# Fitting a minibinder to an Hpt domain

How can a small helical protein cover a surface that mixes oily side chains with charged ones? Burying nonpolar groups is favorable, but charges removed from water need new partners. The target posing this problem is an Hpt domain-containing protein from Rhodobacterales.

Target sequence: MFDTTPDVTAFGVVPSTPLGELRSFSGACQDALLDSAGLLGGSAGLRIAHIVLDGLAQPAKPSRRTMRALDELLELLRLDHVHDPSSIEAELFAAIDPSSTCVEEICLLADQLSDLLDTYREADAVDECSGRRAAA

Starting binder, 71 residues: LEKLKNKEGRYYKWAFIAFYLVENMELTKEIIEKGKKEEFKKAIKKLRKEADSMSYDEIEKKALEIIEKLL

Structure prediction before any mutation:
């Protein structure tokens, strides 16, 4: 009777924060994010993706620059600029085969990133109002 | 394009719109040349906003209507 209680509840306290989920996504999908950003936005897309990956790899909370790059990356993945036939995005997208597996990958990346970013921003807005613990 | 019609969610519908536009890029270029770039951008943005609640057939029909109206 004394020692029949396992410590399962202590194990269940894994910090699954919105930022931790966003970082996990970026690490697991980093090659897919770079490939998609380059395909959709060329060198500018790759630069944006590198800013995102580098910013999320830092132990500190993402900077405003990192957050802006996240928005720009999501705009690329959402195909926001393809309506403009003079844009590099439209030019690059016109070369993509609709039956290519990269289309599904782009859509899945966009969906996952959008959800993670929305969740993070909601949590971050609350923390900003309540103050930050370790901000320098 | 038909491969996308088996998929659900706003991101696939946005991809469908993007492919439709690039397949008709000569027409969209003509719209821009007529000085209707901002009107076209607004119409496509509205379609993208509404697309999640539309079927793919409705999206295709609306995209064609936008192009035909502005040509």
């Amino acid at each position: 009777m004394f020692d029949t209680t396992p410590d399962v509840t202590a194990f269940g306290v894994v910090p699954s924060t919105p930022l931790g989920e966003l970082r996990s996504f970026s690490g697991a999908c980093q090659d897919a994010l770079l490939d998609s950003a380059g395909l959709l936005g060329g060198s500018a897309g790759l630069r944006i993706a590198h800013i995102v990956l580098d910013g999320l790899a830092q132990p500190a909370k993402p900077s405003r620059r990192t957050m802006r790059a996240l928005d720009e990356l999501l705009e690329l993945l959402r195909l926001d600029h393809v309506h403009d036939p003079s844009s590099i995005e439209a030019e690059l997208f016109a070369a993509i085969d609709p039956s290519s597996t990269c289309v599904e990958e782009i859509c899945l990346l966009a969906d996952q990133l959008s959800d993670l970013l929305d969740t993070y921003r909601e949590a971050d807005a609350v923390d900003e109002c309540s103050g930050r613990r370790a901000a320098a | 394009l038909e491969k996308l019609k088996n998929k659900e969610g706003r991101y696939y519908k946005w991809a469908f719109i993007a492919f439709y536009l690039v397949e008709n890029m000569e027409l969209t270029k003509e719209i821009i040349e007529k000085g209707k770039k901002e009107e076209f951008k607004k119409a496509i943005k509205k379609l993208r906003k509404e697309a999640d609640s539309m079927s793919y057939d409705e999206i295709e029909k609306k995209a064609l209507e936008i192009i035909e109206k502005l040509l």

Every structure and every effect on binding described here is computed rather than measured. Each mutant is made from the best design so far and compared with it, and its substitutions, always in the binder, are carried forward only where stated.

## Binder helix 2 and the surface beneath it

Binder Trp14, in helix 2, rests against target Arg78. What happens to binding on changing tryptophan 14 to leucine?

Prediction: Binding probably improves, and Leu14 is kept. It only grazes target Arg78 and Leu79, while binder Met25 gains contact with target Pro85 and binder Ile44 loses target His83. These contacts do not clearly explain the gain.

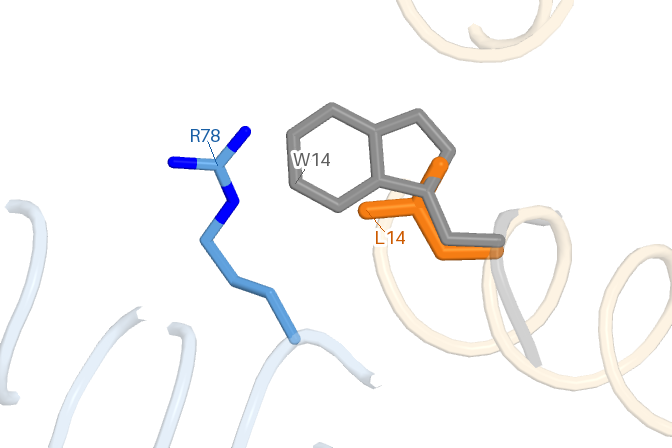
Tryptophan 14 to leucine beside target Arg78, with the old side chain gray, the new one orange and target residues blue. The close-ups each come from a single predicted structure, whose polar contacts are dashed; a bond that most other predictions lack is treated as absent in the text.

Binder Leu14 skims target Arg78 and Leu79, and binder Ile32 meets target Pro85. Could you tell whether leucine 14 to tryptophan, with isoleucine 32 to glutamate, improves affinity?

Prediction: No, predicted affinity drops. Trp14 returns to target Arg78, and Glu32 lies near the similarly charged target Asp84. Undoing the earlier gain probably hurts, and repulsion may add to the cost.

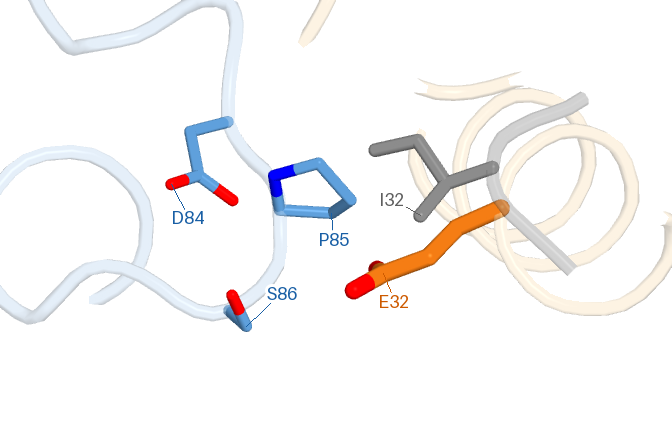
Isoleucine 32 to glutamate near target Asp84, Pro85 and Ser86.

Binder Phe19 nestles among target Phe93, Ile96, Asp97, Pro98 and Val103. Would you estimate that phenylalanine 19 to isoleucine improves, impairs or maintains binding?

Prediction: It likely impairs binding severely. Ile19 reaches only target Phe93, suggesting that a shorter, branched side chain cannot fill this largely nonpolar pocket.

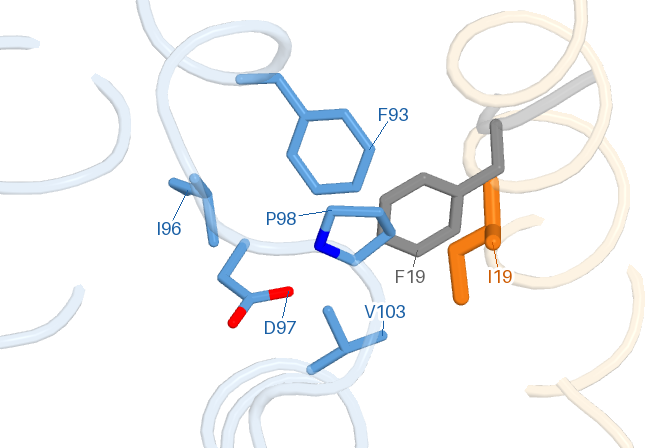
Phenylalanine 19 to isoleucine among target Phe93, Ile96, Asp97, Pro98 and Val103.

Binder Ile32 touches target Pro85, while binder Leu64, in helix 4, has no lasting target contact. What happens to binding with isoleucine 32 to valine and leucine 64 to glutamate?

Prediction: Binding probably improves, and both substitutions are kept. Val32 still meets target Pro85, and Glu64 finds no steady partner. Binder Lys7 loses its salt bridge to target Glu104, and binder Met25 leaves target Pro85. The contacts do not explain the gain, and neither substitution can be credited alone.

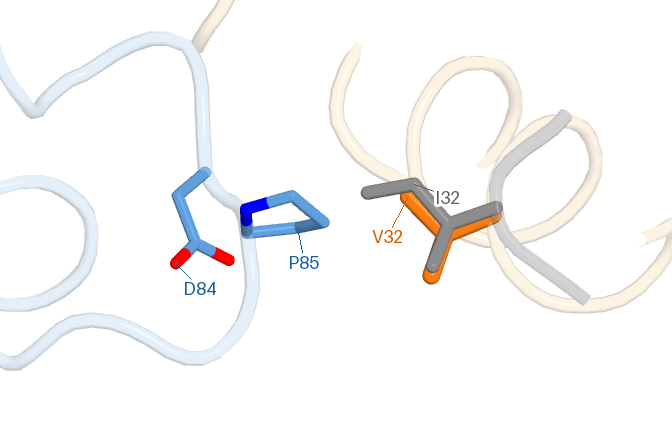
Isoleucine 32 to valine beside target Asp84 and Pro85.

## The nonpolar center and its flanks

Binder Leu14 lies just within reach of target Arg78 and Leu79. Could you say whether leucine 14 to isoleucine improves affinity?

Prediction: No, computed affinity drops sharply. Ile14 still brushes target Arg78, so contacts explain little. Isoleucine branches next to the backbone and may suit this helical position less well than leucine.

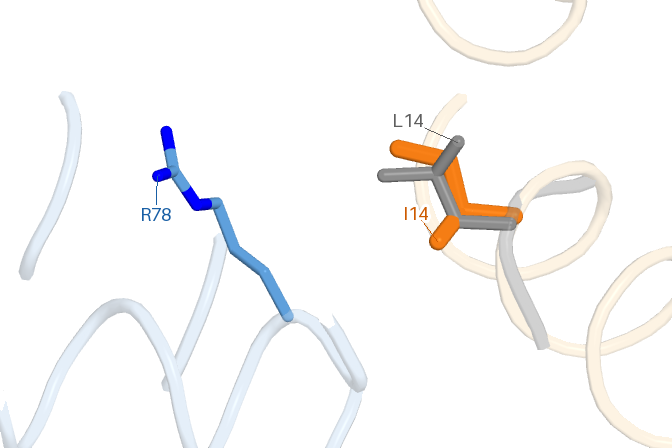
Leucine 14 to isoleucine beside target Arg78.

Binder Ala18 sits against target Leu79, Val82 and Phe93. Do you expect alanine 18 to isoleucine to improve, impair or maintain binding?

Prediction: It likely impairs binding greatly. The mutant cannot be placed reliably on the target, possibly because the helix approaches so closely here that little more than a methyl group fits.

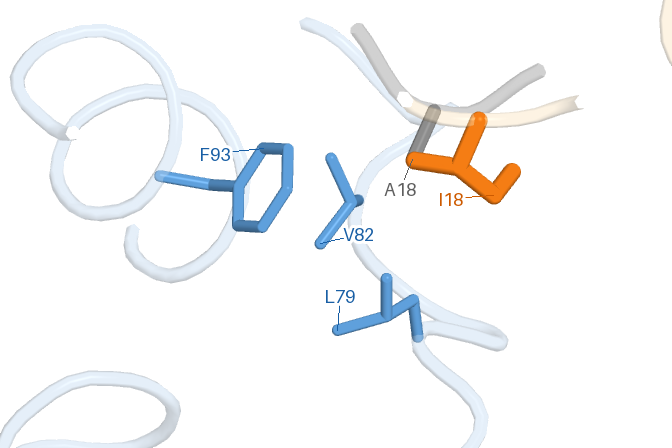
Alanine 18 to isoleucine with target Leu79, Val82 and Phe93.

Binder Arg10 forms salt bridges with target Asp111 and Asp115, and binder Phe19 fills the pocket beside target Phe93. How does binding respond to arginine 10 to lysine plus phenylalanine 19 to tyrosine?

Prediction: Binding probably deteriorates sharply. Lys10 has no steady partner. Tyr19 retains most of the pocket contacts and hydrogen bonds to the backbone of target Ile96 and Asp97, while binder Lys7 regains target Glu104. Losing the arginine's bridges or burying a hydroxyl could be responsible.

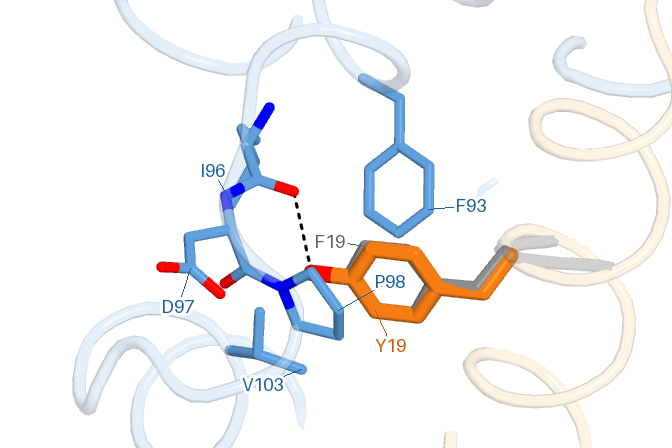
Phenylalanine 19 to tyrosine among target Phe93, Ile96, Asp97, Pro98 and Val103.

Binder Lys3, in helix 1, grazes target Ser99, and binder Lys29 leans on target Pro85. Could you tell whether lysine 3 to tyrosine, with lysine 29 to methionine, improves affinity?

Prediction: No, modelled affinity falls steeply. Tyr3 lies against target Pro98 and Ser99, and binder Met29 and Thr28 both touch target Pro85. This added contact leaves the loss unexplained.

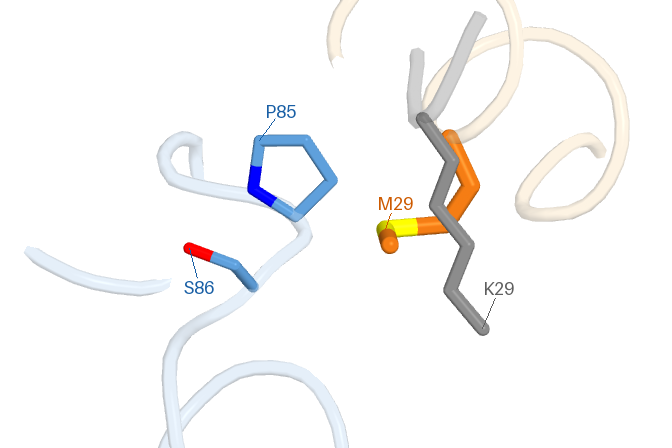
Lysine 29 to methionine beside target Pro85 and Ser86.

Binder Arg10 pairs with target Asp111 and Asp115, and binder Met25 covers target Ala90. Would arginine 10 to glutamate, with methionine 25 to alanine, improve, impair or maintain binding?

Prediction: The pair likely impairs binding severely. Glu10 bridges to target Arg78 instead, and Ala25 makes no lasting contact. Among other shifts, binder Val22 loses target Phe93 and binder Phe40 moves from target His83 to Pro85. Both reversing a charge beside acidic residues and removing nonpolar contact may contribute.

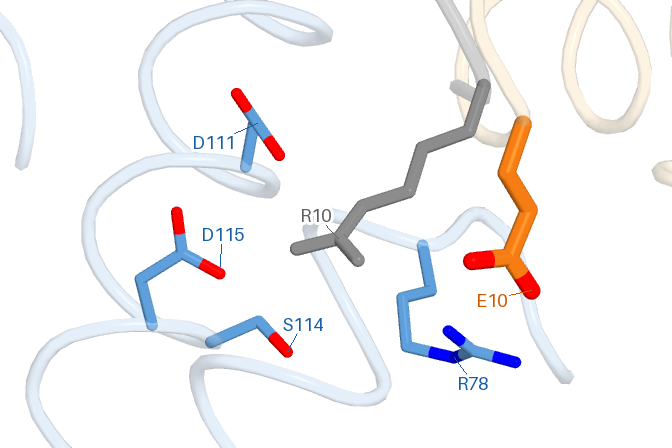
Arginine 10 to glutamate near target Arg78, Asp111, Ser114 and Asp115.

## The target surface from Phe93 to Ser114

Binder Tyr11 lies across target Arg78, Cys107, Ala110 and Asp111 and hydrogen bonds to target Ser114, while binder Leu14 skims target Arg78 and Leu79. What happens to binding with tyrosine 11 to leucine and leucine 14 to methionine?

Prediction: Binding probably deteriorates greatly. Leu11 loses target Arg78 and Ser114, while Met14 touches as lightly as leucine does. Leu11 may be too short for this patch, although its effect is not isolated.

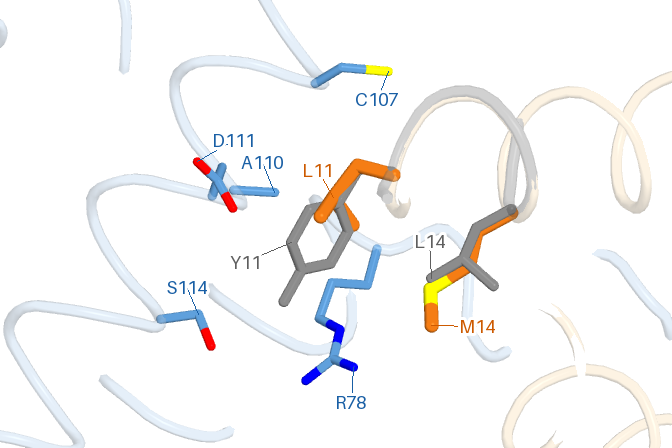
Tyrosine 11 to leucine and leucine 14 to methionine near target Arg78, Cys107, Ala110, Asp111 and Ser114.

Binder Tyr11 spans that same patch. Binder Arg48, in helix 3, hydrogen bonds to the backbone of target Arg78 and Leu79 and forms a salt bridge with target Asp80. Does tyrosine 11 to phenylalanine, with arginine 48 to lysine, improve affinity?

Prediction: No, expected affinity drops. Phe11 covers the patch without the hydrogen bond, and Lys48 keeps only the bond to target Leu79. Lost polar interactions at either position could account for this.

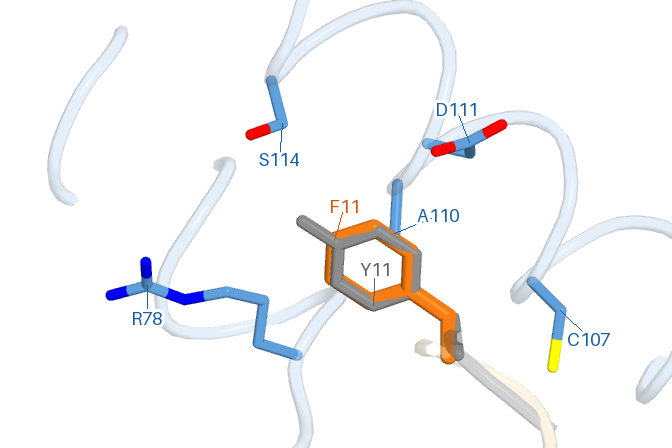
Tyrosine 11 to phenylalanine against target Arg78, Cys107, Ala110, Asp111 and Ser114.

Binder Lys3 just reaches target Ser99, and binder Tyr11 stretches between target Arg78 and Ser114. Would you estimate that lysine 3 to tyrosine, with tyrosine 11 to methionine, improves, impairs or maintains binding?

Prediction: This likely improves binding, and both substitutions are kept. Tyr3 settles on target Ser99, Met11 holds target Arg78, Cys107, Ala110 and Asp111, and binder Arg48 adds close contact with target Asp80. The hydrogen bond to target Ser114 thus seems dispensable. Flexible methionine may fit the patch well, but the credit belongs to the pair.

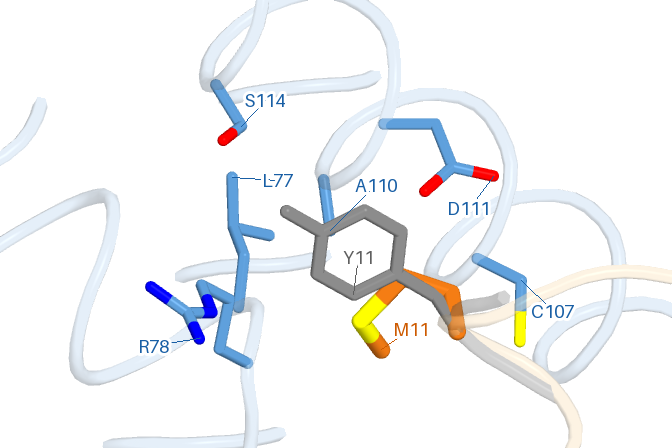
Tyrosine 11 to methionine near target Arg78, Cys107, Ala110, Asp111 and Ser114.

Binder Val22 presses on target Phe93 and Ala94, and binder Lys29 on target Pro85. What becomes of binding with valine 22 to alanine and lysine 29 to glutamate?

Prediction: Binding probably deteriorates sharply. Both new side chains scarcely reach those partners, binder Ala18 loses target Val82, and binder Phe40 loses target His83. The packing appears to loosen beyond the substituted positions.

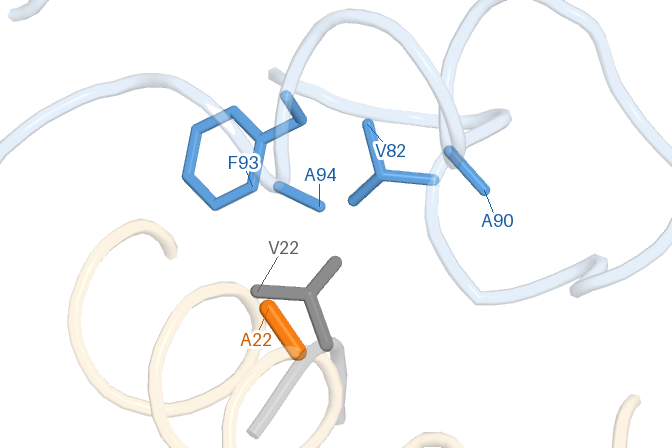
Valine 22 to alanine near target Val82, Ala90, Phe93 and Ala94.

Binder Leu4 brushes target Pro98 and Val103, beside the pocket holding binder Phe19. Could you say whether leucine 4 to tyrosine, with phenylalanine 19 to isoleucine, improves affinity?

Prediction: No, predicted affinity drops steeply. Tyr4 rests on both target residues and hydrogen bonds to the Pro98 backbone, but Ile19 contacts only target Phe93 and Pro98. Since Ile19 alone fares badly, it probably drives this loss.

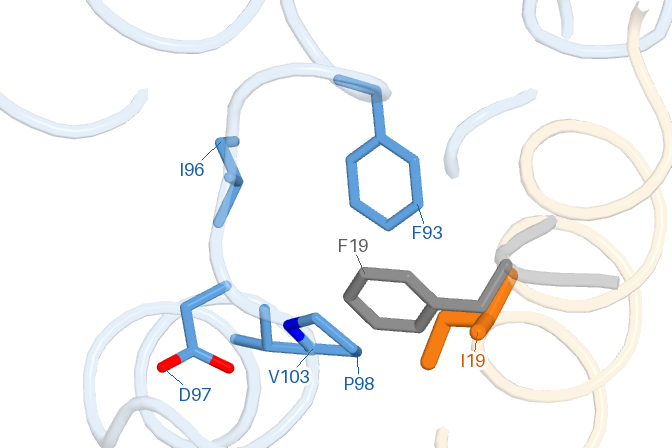
Phenylalanine 19 to isoleucine beside target Phe93, Ile96, Asp97, Pro98 and Val103.

## The target surface from Arg78 to Asp84

Binder Met11 covers the patch around target Cys107, and binder Arg48 grips target Asp80 and the adjoining backbone. Would methionine 11 to phenylalanine, with arginine 48 to lysine, improve, impair or maintain binding?

Prediction: The pair likely impairs binding severely. Phe11 touches the same residues as methionine, whereas Lys48 retains only the backbone bond to target Leu79. The lost arginine contacts are a plausible cause, though the rigid ring may also fit less well.

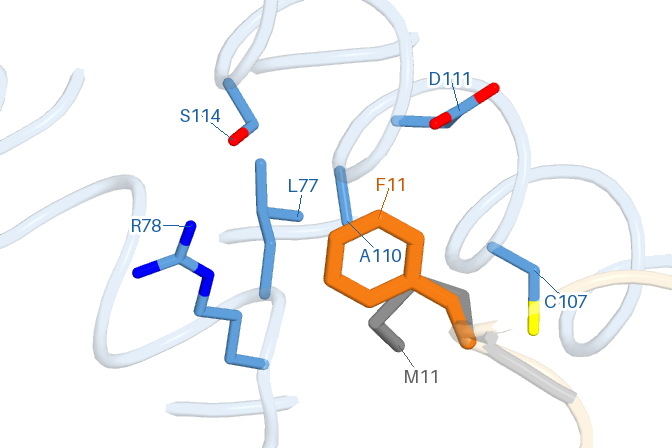
Methionine 11 to phenylalanine near target Arg78, Cys107, Ala110 and Asp111.

In binder helix 3, Lys37 pairs with target Asp84, and Arg48 with target Asp80 and the nearby backbone. What happens to binding with lysine 37 to arginine and arginine 48 to lysine?

Prediction: Binding probably deteriorates. Arg37 preserves its salt bridge, while Lys48 again holds only target Leu79. This points toward position 48 without isolating it, as lysine's amine may be unable to link the groups that arginine's broad guanidinium does.

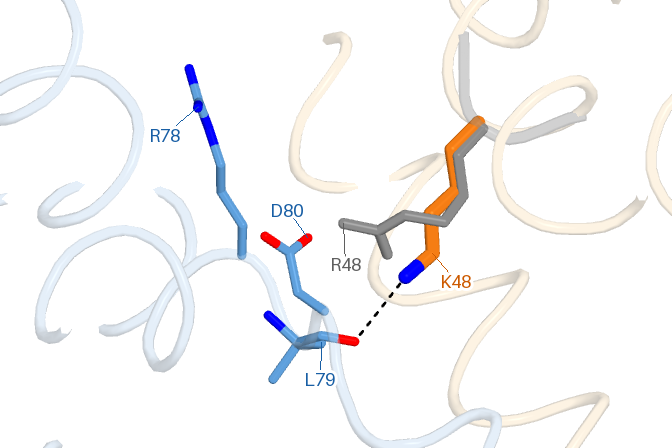
Arginine 48 to lysine beside target Arg78, Leu79 and Asp80.

Binder Lys37 and Arg48 offset the charges of target Asp84 and Asp80, respectively. Could you tell whether lysine 37 to leucine, with arginine 48 to glutamate, improves affinity?

Prediction: No, computed affinity drops. Leu37 touches target Asp84 without balancing its charge, and Glu48 sits near target Asp80 while hydrogen bonding to target His83. Binder Phe40 and Lys41 lose that histidine. The broken bridges probably hurt, perhaps cushioned by a new one from binder Lys45 to target Asp80.

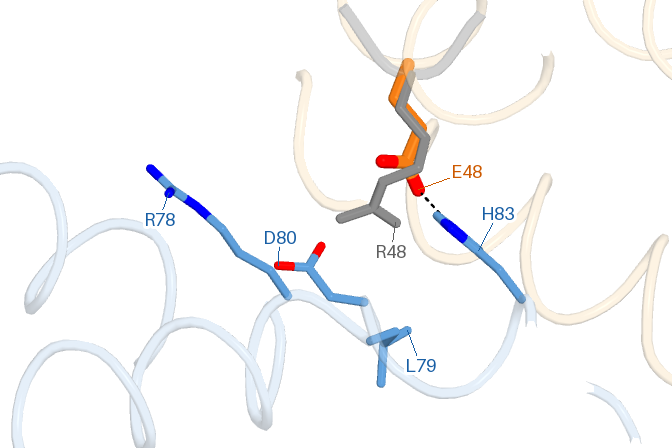
Arginine 48 to glutamate near target Arg78, Leu79, Asp80 and His83.

Binder Ala18 faces target Leu79, Val82 and Phe93. Do you expect alanine 18 to leucine to improve, impair or maintain binding?

Prediction: It likely impairs binding greatly, and no dependable bound arrangement emerges. Leucine and isoleucine fare alike here, suggesting that size matters more than where the side chain branches.

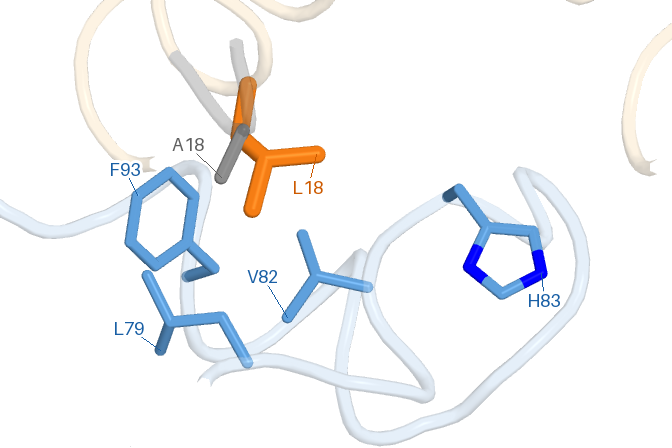
Alanine 18 to leucine with target Leu79, Val82, His83 and Phe93.

## The whole interface

The best design overall combines lysine 3 to tyrosine, tyrosine 11 to methionine, tryptophan 14 to leucine, isoleucine 32 to valine and leucine 64 to glutamate. It is predicted to bind far better than the start, through a confidently modelled interface.

Final binder: LEYLKNKEGRMYKLAFIAFYLVENMELTKEIVEKGKKEEFKKAIKKLRKEADSMSYDEIEKKAEEIIEKLL

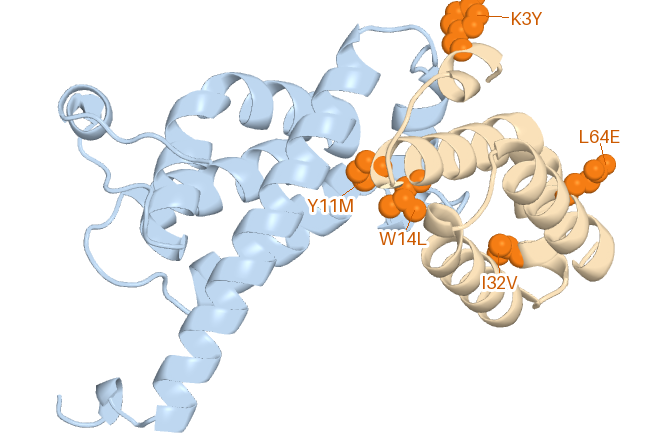
The final complex, with the target pale blue, the binder pale orange and side chains that differ from the start as orange spheres.

The predictions favor a closely fitted nonpolar face on binder helix 2. Single substitutions give the clearest support: a tiny alanine at 18, phenylalanine at 19 in the pocket beside target Phe93, and leucine at 14. Paired substitutions more tentatively favor methionine at 11 together with tyrosine at 3, valine at 32 together with glutamate at 64, and keeping Val22, Met25 and Lys29.

Around that face, the predictions favor positive binder residues opposite the target's aspartates: Arg10 at Asp111, Lys37 at Asp84 and especially Arg48 at Asp80 and the neighboring backbone, though none is tested alone. They argue against bulk at binder position 18, isoleucine at 14 or 19, lysine in place of the interface arginines, and glutamate beside the target's acidic groups.